Minibinder variants against Pseudomonas putida YbeY

The target was YbeY from Pseudomonas putida, an endoribonuclease involved in ribosomal RNA maturation. The site for this 89-residue minibinder spanned a sheet, a neighboring loop and a histidine-rich region.

Target sequence: MLELDIQRATDAATPEDAALRRWCELALRQRSADSEMTIRLVDEAEGRELNHTYRHKDYATNVLSFPADVPDELLDIPLLGDLVICVAVVEREAAEQGKSLEAHWAHLVIHGCLHLLGYDHIEDEEAEEMESLERELLAELGHPDPYADDETDSITH

Starting binder: MERYRVLFKGATEERRERIIRSMYKREVERLAQEIDRAEERGWPEAELRKYLARLLRSALRMGRLDEAALPPEMRRLIVREGGKAYEYR

A model of the two together, with the target as the first chain:
Amino acid sequence: MLELDIQRATDAATPEDAALRRWCELALRQRSADSEMTIRLVDEAEGRELNHTYRHKDYATNVLSFPADVPDELLDIPLLGDLVICVAVVEREAAEQGKSLEAHWAHLVIHGCLHLLGYDHIEDEEAEEMESLERELLAELGHPDPYADDETDSITH
Amino acid sequence: MERYRVLFKGATEERRERIIRSMYKREVERLAQEIDRAEERGWPEAELRKYLARLLRSALRMGRLDEAALPPEMRRLIVREGGKAYEYR
Repeated sequence: MLELDIQRATDAATPEDAALRRWCELALRQRSADSEMTIRLVDEAEGRELNHTYRHKDYATNVLSFPADVPDELLDIPLLGDLVICVAVVEREAAEQGKSLEAHWAHLVIHGCLHLLGYDHIEDEEAEEMESLERELLAELGHPDPYADDETDSITH
Repeated sequence: MERYRVLFKGATEERRERIIRSMYKREVERLAQEIDRAEERGWPEAELRKYLARLLRSALRMGRLDEAALPPEMRRLIVREGGKAYEYR
């Protein structure tokens, strides 16, 4: 059972609660334990402030994942952590990259959930594992490979 | 409970209750219960402090706590834990 807290700190249009829950549940499908997490949907000002505080960057990013990193046995309901998603950035990126807004949202939520589960992409092998899982989960939703058009590669920036 | 009071060295029962009152959310009650249970399970004090800081930082980030209401030793715990944040670009 996933206990999902959705906080809307912006008036912008966002995916419905059911969609956000579905994407989180898909990413967490292999967990047998009950779990708790939060998604906070924010404007650019709050997104920028949080990214500055925790990553020392002076811009709003699409999604920030904050793993709780507290042992499951310490808690009655394991706490996975928090996701903070900047709605305006997600919309802008989808438009700029020519991606379906729905697909981009789904990918970012799944990506954030995988970080909460402890996936990381510091090393190439770990990055390949995480990206392969993301492709698989998006394909189950009927969405294209998010890395097939990898304009975020170092080729352009 | 006694390990919990050690984590807030110098903290009185009144200070602990003030923290609980000012938070009064399920998160505060869960935090207090989990710390008490962790003490019964024999968790090291350093690990309890680390986990407490992470839980408090999450609560502050998600607007469930008011940082101004925290005792100074609790605020110092929060500063020590940078926490990881990931982005996708």

Binder helices 2 and 3 lay against the target's 69–76 stretch, where hydrophobic V70, P71, L74 and L75 sit among acidic residues. Binder residues 58–64 met the sheet around target T38, R40 and D82, while the binder's tail ran past target R55 and S65 toward H111. All structures and outcomes here were predicted computationally, not measured by experiment. Each mutant was built on the best design so far, called the parent, and mutations always refer to the binder.

1. The first mutant combined M62→H, E87→L and Y88→S. M62 had rested on target T38, R40 and D82, E87 had paired with target R55, and Y88 had nestled against target N62, H107, L108 and H111. The mutant ranked worse. It could not be placed reliably on the target, so no new contacts could be read and no single mutation blamed.

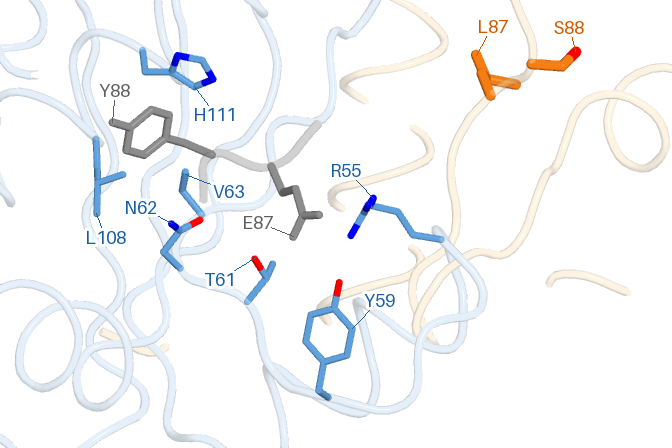
Y88→S and E87→L are overlaid on the parent's pose near target R55, T61 and H111, with old side chains gray, new ones orange and target residues blue. Dashes in these pictures mark polar contacts in a single prediction; only those that persist from model to model count as bonds in the text.

2. E34→V changed a helix 2 glutamate that touched target L74 and L75 and hydrogen-bonded to the backbone of target D76, close to its carboxylate. The result was a large predicted gain, and this became the parent. Valine kept both leucine contacts, while binder Q33 picked up hydrogen bonds to target D76. The mutation probably relieved charge repulsion and gave the leucines a more suitable, nonpolar neighbor.

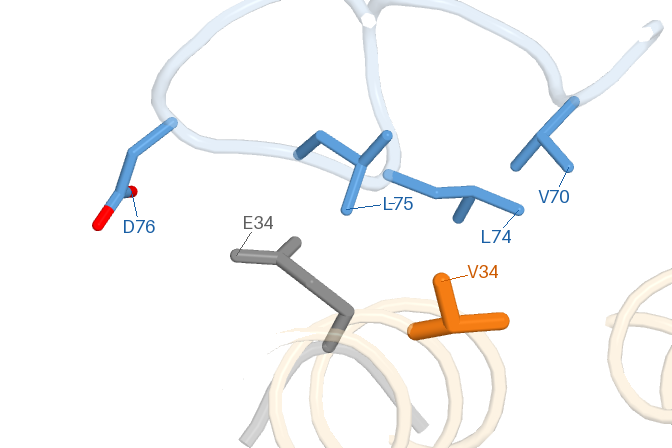
E34→V is shown with target V70, L74, L75 and D76.

3. Q33→E and R37→V altered two helix 2 partners of target D76, a hydrogen-bonding glutamine and a salt-bridging arginine. The pair was predicted to be neutral, so the parent stayed. E33 only grazed the target, and V37 leaned on target L74. The contacts do not explain why losing those polar interactions cost so little.

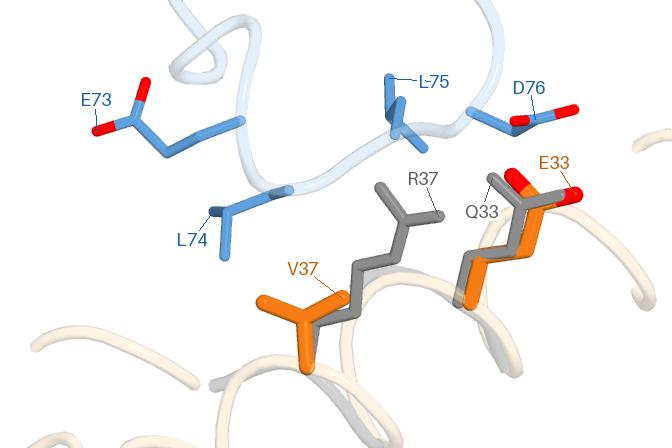
R37→V and Q33→E appear beside target E73, L74, L75 and D76.

4. Next came Q33→L, R64→D and A85→D. Q33 had bonded to target D76, loop residue R64 to target D5 and T38, and A85 in the tail had touched target R55. The calculation strongly disfavored this mutant and gave no dependable binding geometry. An aspartate facing target D5 could have turned attraction into repulsion, although that mutation was not tested alone.

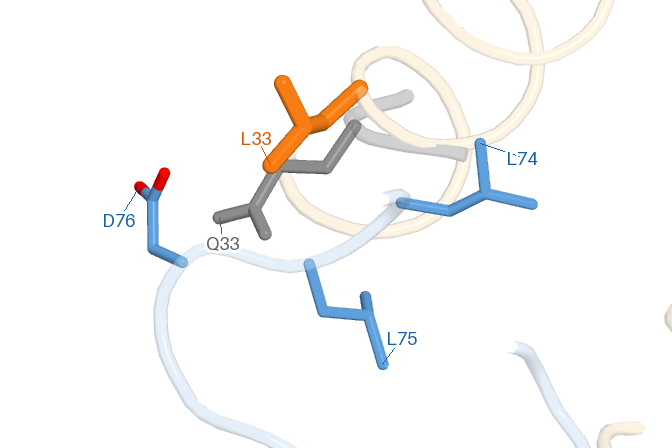
Q33→L is overlaid on the parent's pose near target L74, L75 and D76.

5. R61→Q, R80→F and Y88→R were made together. R61 in helix 3 had formed a salt bridge with target D82, R80 in helix 4 had brushed target H56, and Y88 had contacted target K99, H107 and Y147 in this parent. The set was expected to hurt. The binder shifted, and neither F80 nor R88 held a stable contact. Q61 still lay on target Y54 and F66, so the missing salt bridge and lost tyrosine packing were plausible causes.

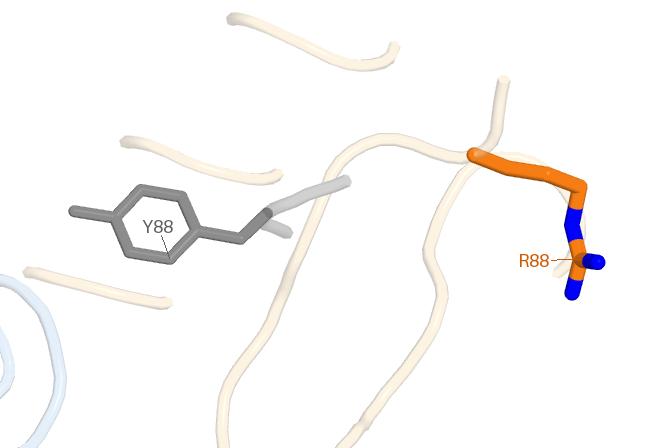
Y88→R is shown with the parent laid onto the new pose and no target residue near enough to draw.

6. This mutant paired Q33→L with K84→R. Q33 had hydrogen-bonded to target D76, whereas K84 in the tail had scarcely reached target S65. It ranked better and became the parent. L33 settled against target L75 and D76, and R84 formed a salt bridge with target D69. Either the nonpolar contact or the new charge pair could account for the improvement.

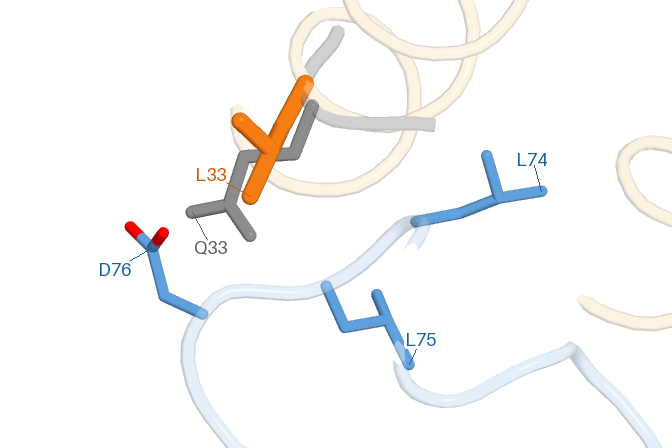
Q33→L is shown beside target L74, L75 and D76.

7. Y51→F, R54→Y and M62→Y all fell in helix 3. Y51 had covered target V70, P71 and L74, R54 had bonded to the backbone of target D69, and M62 had spanned target T38, R40, D82 and V84. A large predicted loss followed. F51 retained only target V70. Both new tyrosines hydrogen-bonded to target D82, but position 62 lost much of its packing and its backbone bond to target Q7, suggesting that the ring fitted less well than flexible methionine.

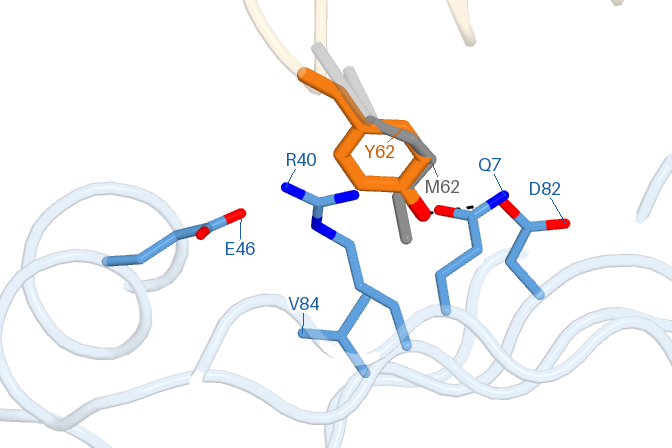
M62→Y appears near target Q7, R40 and D82, with the parent laid onto the new pose.

8. The tail received Y86→F, E87→R and R89→E. Y86 had made a backbone-to-backbone bond with target S65 and touched target P67 and H115, E87 had paired with target R55, and R89 had skimmed target E131 and D150. This ranked far worse. The binder moved, leaving all three positions with little contact. Repulsion between R87 and target R55 may have helped dislodge the tail.

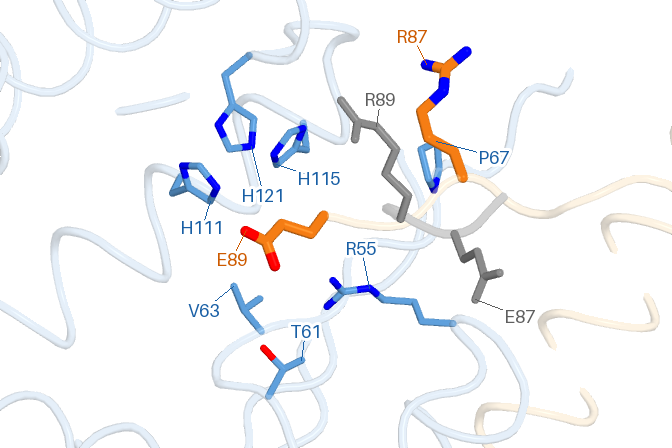
E87→R and R89→E appear near target R55, T61, H111 and H121, with the parent laid onto the new pose.

9. V79→I accompanied E87→S. V79 in helix 4 had lightly touched target T53 and Y54, while E87 had bonded to target R55, Y59 and T61. The combination was predicted to be deleterious. I79 found no lasting contact. S87 kept the hydrogen bond to target T61 but could not supply the salt bridge to target R55, a likely source of the loss.

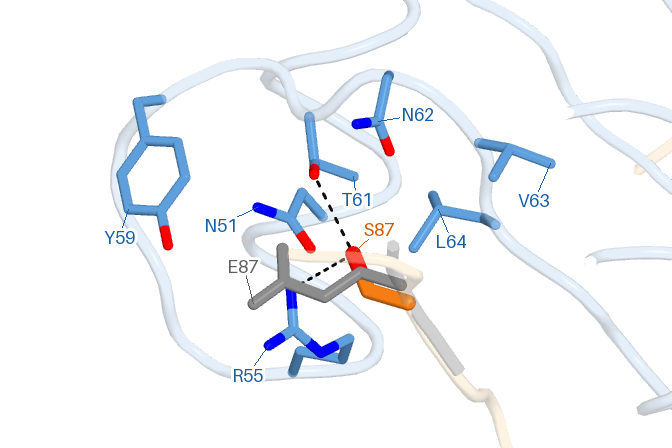
E87→S is shown among target R55, Y59 and T61.

10. E87→S was then made alone, replacing the same partner of target R55, Y59 and T61. It too was disfavored by the calculation. Serine again touched target R55 and bonded to target T61, and binder R64 lost its packing on target T38. This mutation was therefore enough for a predicted loss, probably because a short, neutral side chain gave up both the charge pair and the bond to target Y59.

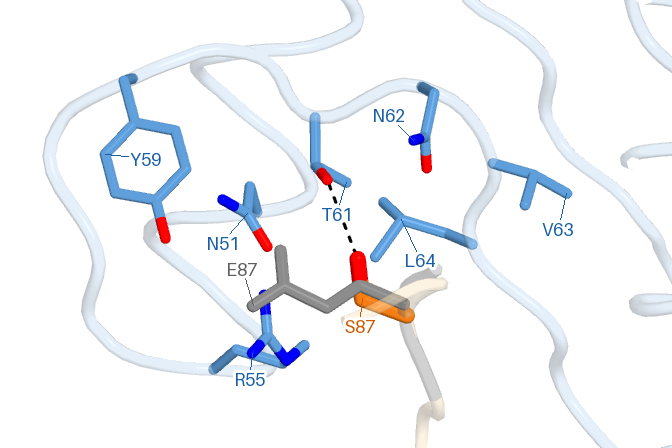
The single mutation E87→S appears with target R55, Y59, T61 and N62.

11. M62→S, R64→N and E87→T replaced the methionine on the target's sheet and the salt-bridge partners of target D5 and R55. The mutant ranked worse. S62 kept only its backbone bond to target Q7, and N64 hardly reached the target. T87 hydrogen-bonded to target T61, N62 and the V63 backbone, which apparently did not offset the lost packing and charge pairs.

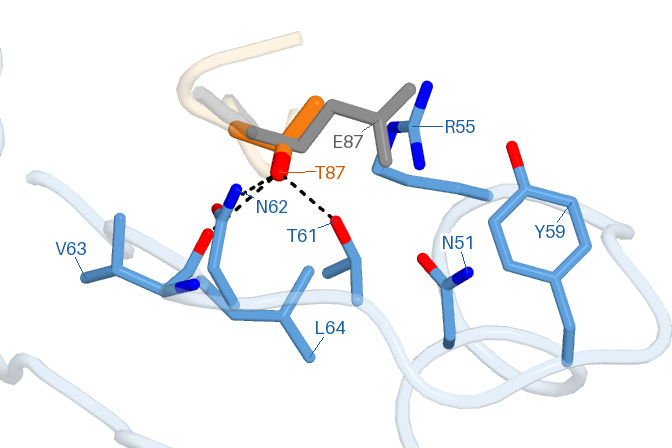
E87→T is shown with target R55, T61, N62 and V63.

12. A38→T and L55→H involved a helix 2 alanine that just reached target L74 and a helix 3 leucine resting on target V70. They were expected to hurt badly. Binder T38 remained marginal, while H55 lost target V70 and only brushed target L79. Binder R84 also lost its salt bridge. Placing a polar ring in a hydrophobic contact seems the likelier cause, though it was not isolated.

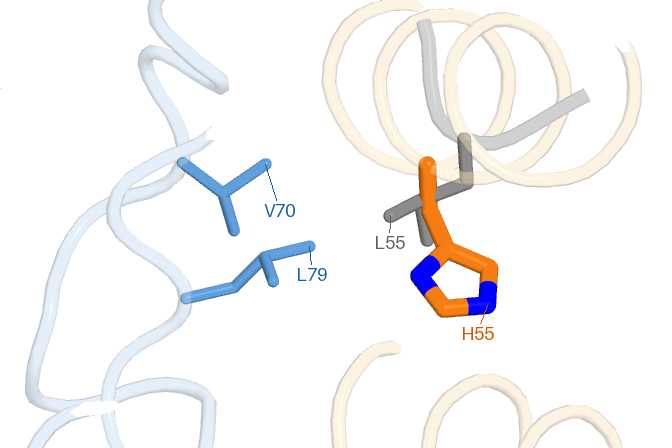
L55→H appears beside target V70 and L79.

13. R26→K was combined with M62→E. R26 in helix 2 had paired with target E3 and E36, and M62 had lain across the sheet. The predicted loss was large. K26 preserved both salt bridges, whereas E62 lost packing on target R40 and V84 and brought its negative charge close to target D82. That repulsion makes position 62 the main suspect.

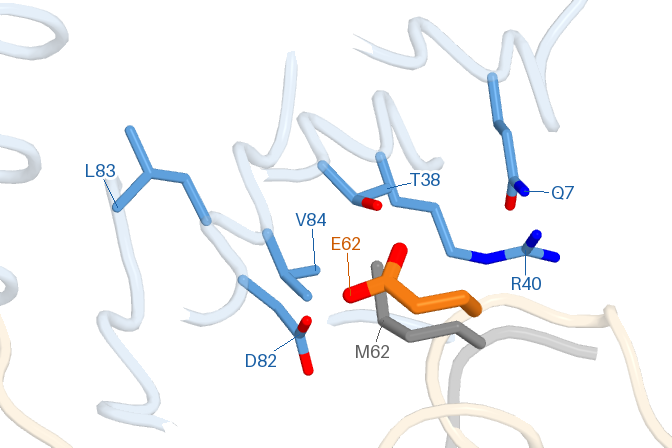
M62→E is shown with target Q7, T38, R40, D82 and V84.

14. L33→R, R57→A and E87→S came together. L33 had touched target L75 and D76, R57 in helix 3 had grazed target Y54, and E87 had paired with target R55. The calculation favored this mutant, and it became the parent. R33 formed a salt bridge with target D76, A57 stayed peripheral, S87 bonded to target T61, and binder V79 gained contact with target Y54. Since E87→S alone had ranked worse, the benefit presumably came from one or both of the other mutations.

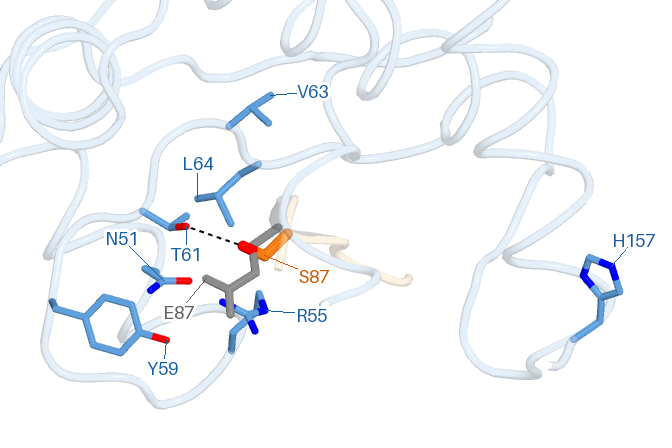
E87→S appears among target R55, Y59, T61 and V63.

15. R30→K, M62→Y and R84→I changed three separate contacts. R30 in helix 2 had paired with target E36 and touched target L75 and L79, M62 had sat on target T38, R40 and D82, and R84 had paired with target D69. The mutant ranked far worse and had no trustworthy placement. A poorly fitting tyrosine and a lost salt bridge are possible reasons, but there were no contacts to check.

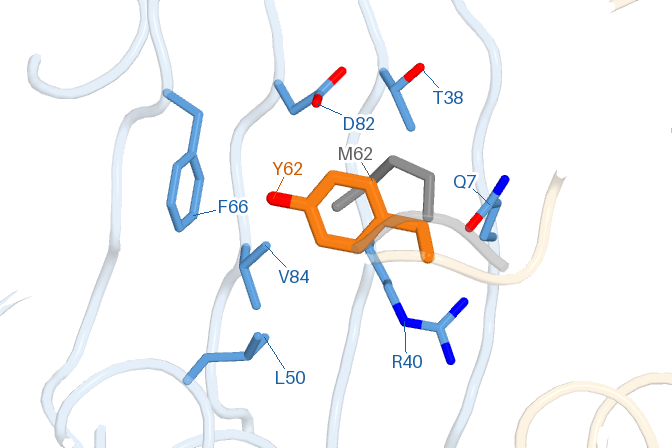
M62→Y is overlaid on the parent's pose near target T38, R40 and D82.

The best design was mutant 14, which ranked far better than the start and had a confidently predicted interface. Relative to the starting binder, it carried Q33→R, E34→V, R57→A, K84→R and E87→S.

Final binder: MERYRVLFKGATEERRERIIRSMYKREVERLARVIDRAEERGWPEAELRKYLARLLASALRMGRLDEAALPPEMRRLIVREGGRAYSYR

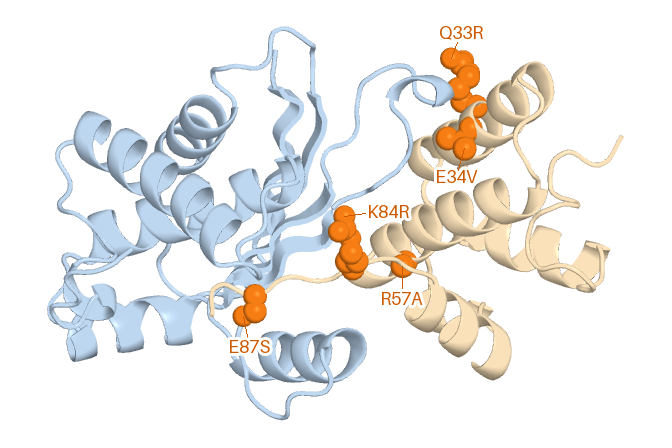
The final complex shows the target in pale blue, the binder in pale orange and the side chains that differ from the start as orange spheres.

Against this target, the predictions favor nonpolar or aromatic side chains at binder positions 34, 43, 51 and 55, covering target V70, P71 and L74. Valine in place of glutamate at 34 has the clearest support. They also favor arginines facing the target's acids: binder 26 and 30 at E36, 33 and 37 at D76, 61 at D82, 64 at D5 and 84 at D69. None was tested alone, and R37 was dispensable in one combination.

On the sheet, the calculations favor methionine at binder 62, since every mutant replacing it ranked lower, always alongside other mutations. In the tail, they favor keeping Y86 and Y88, and glutamate over serine at 87 opposite target R55, even though the best design carried serine. The choices they suggest avoiding are acids at binder 34, 62 or 64, a positive charge at 87, a polar residue at 55, and a ring or very short side chain at 62.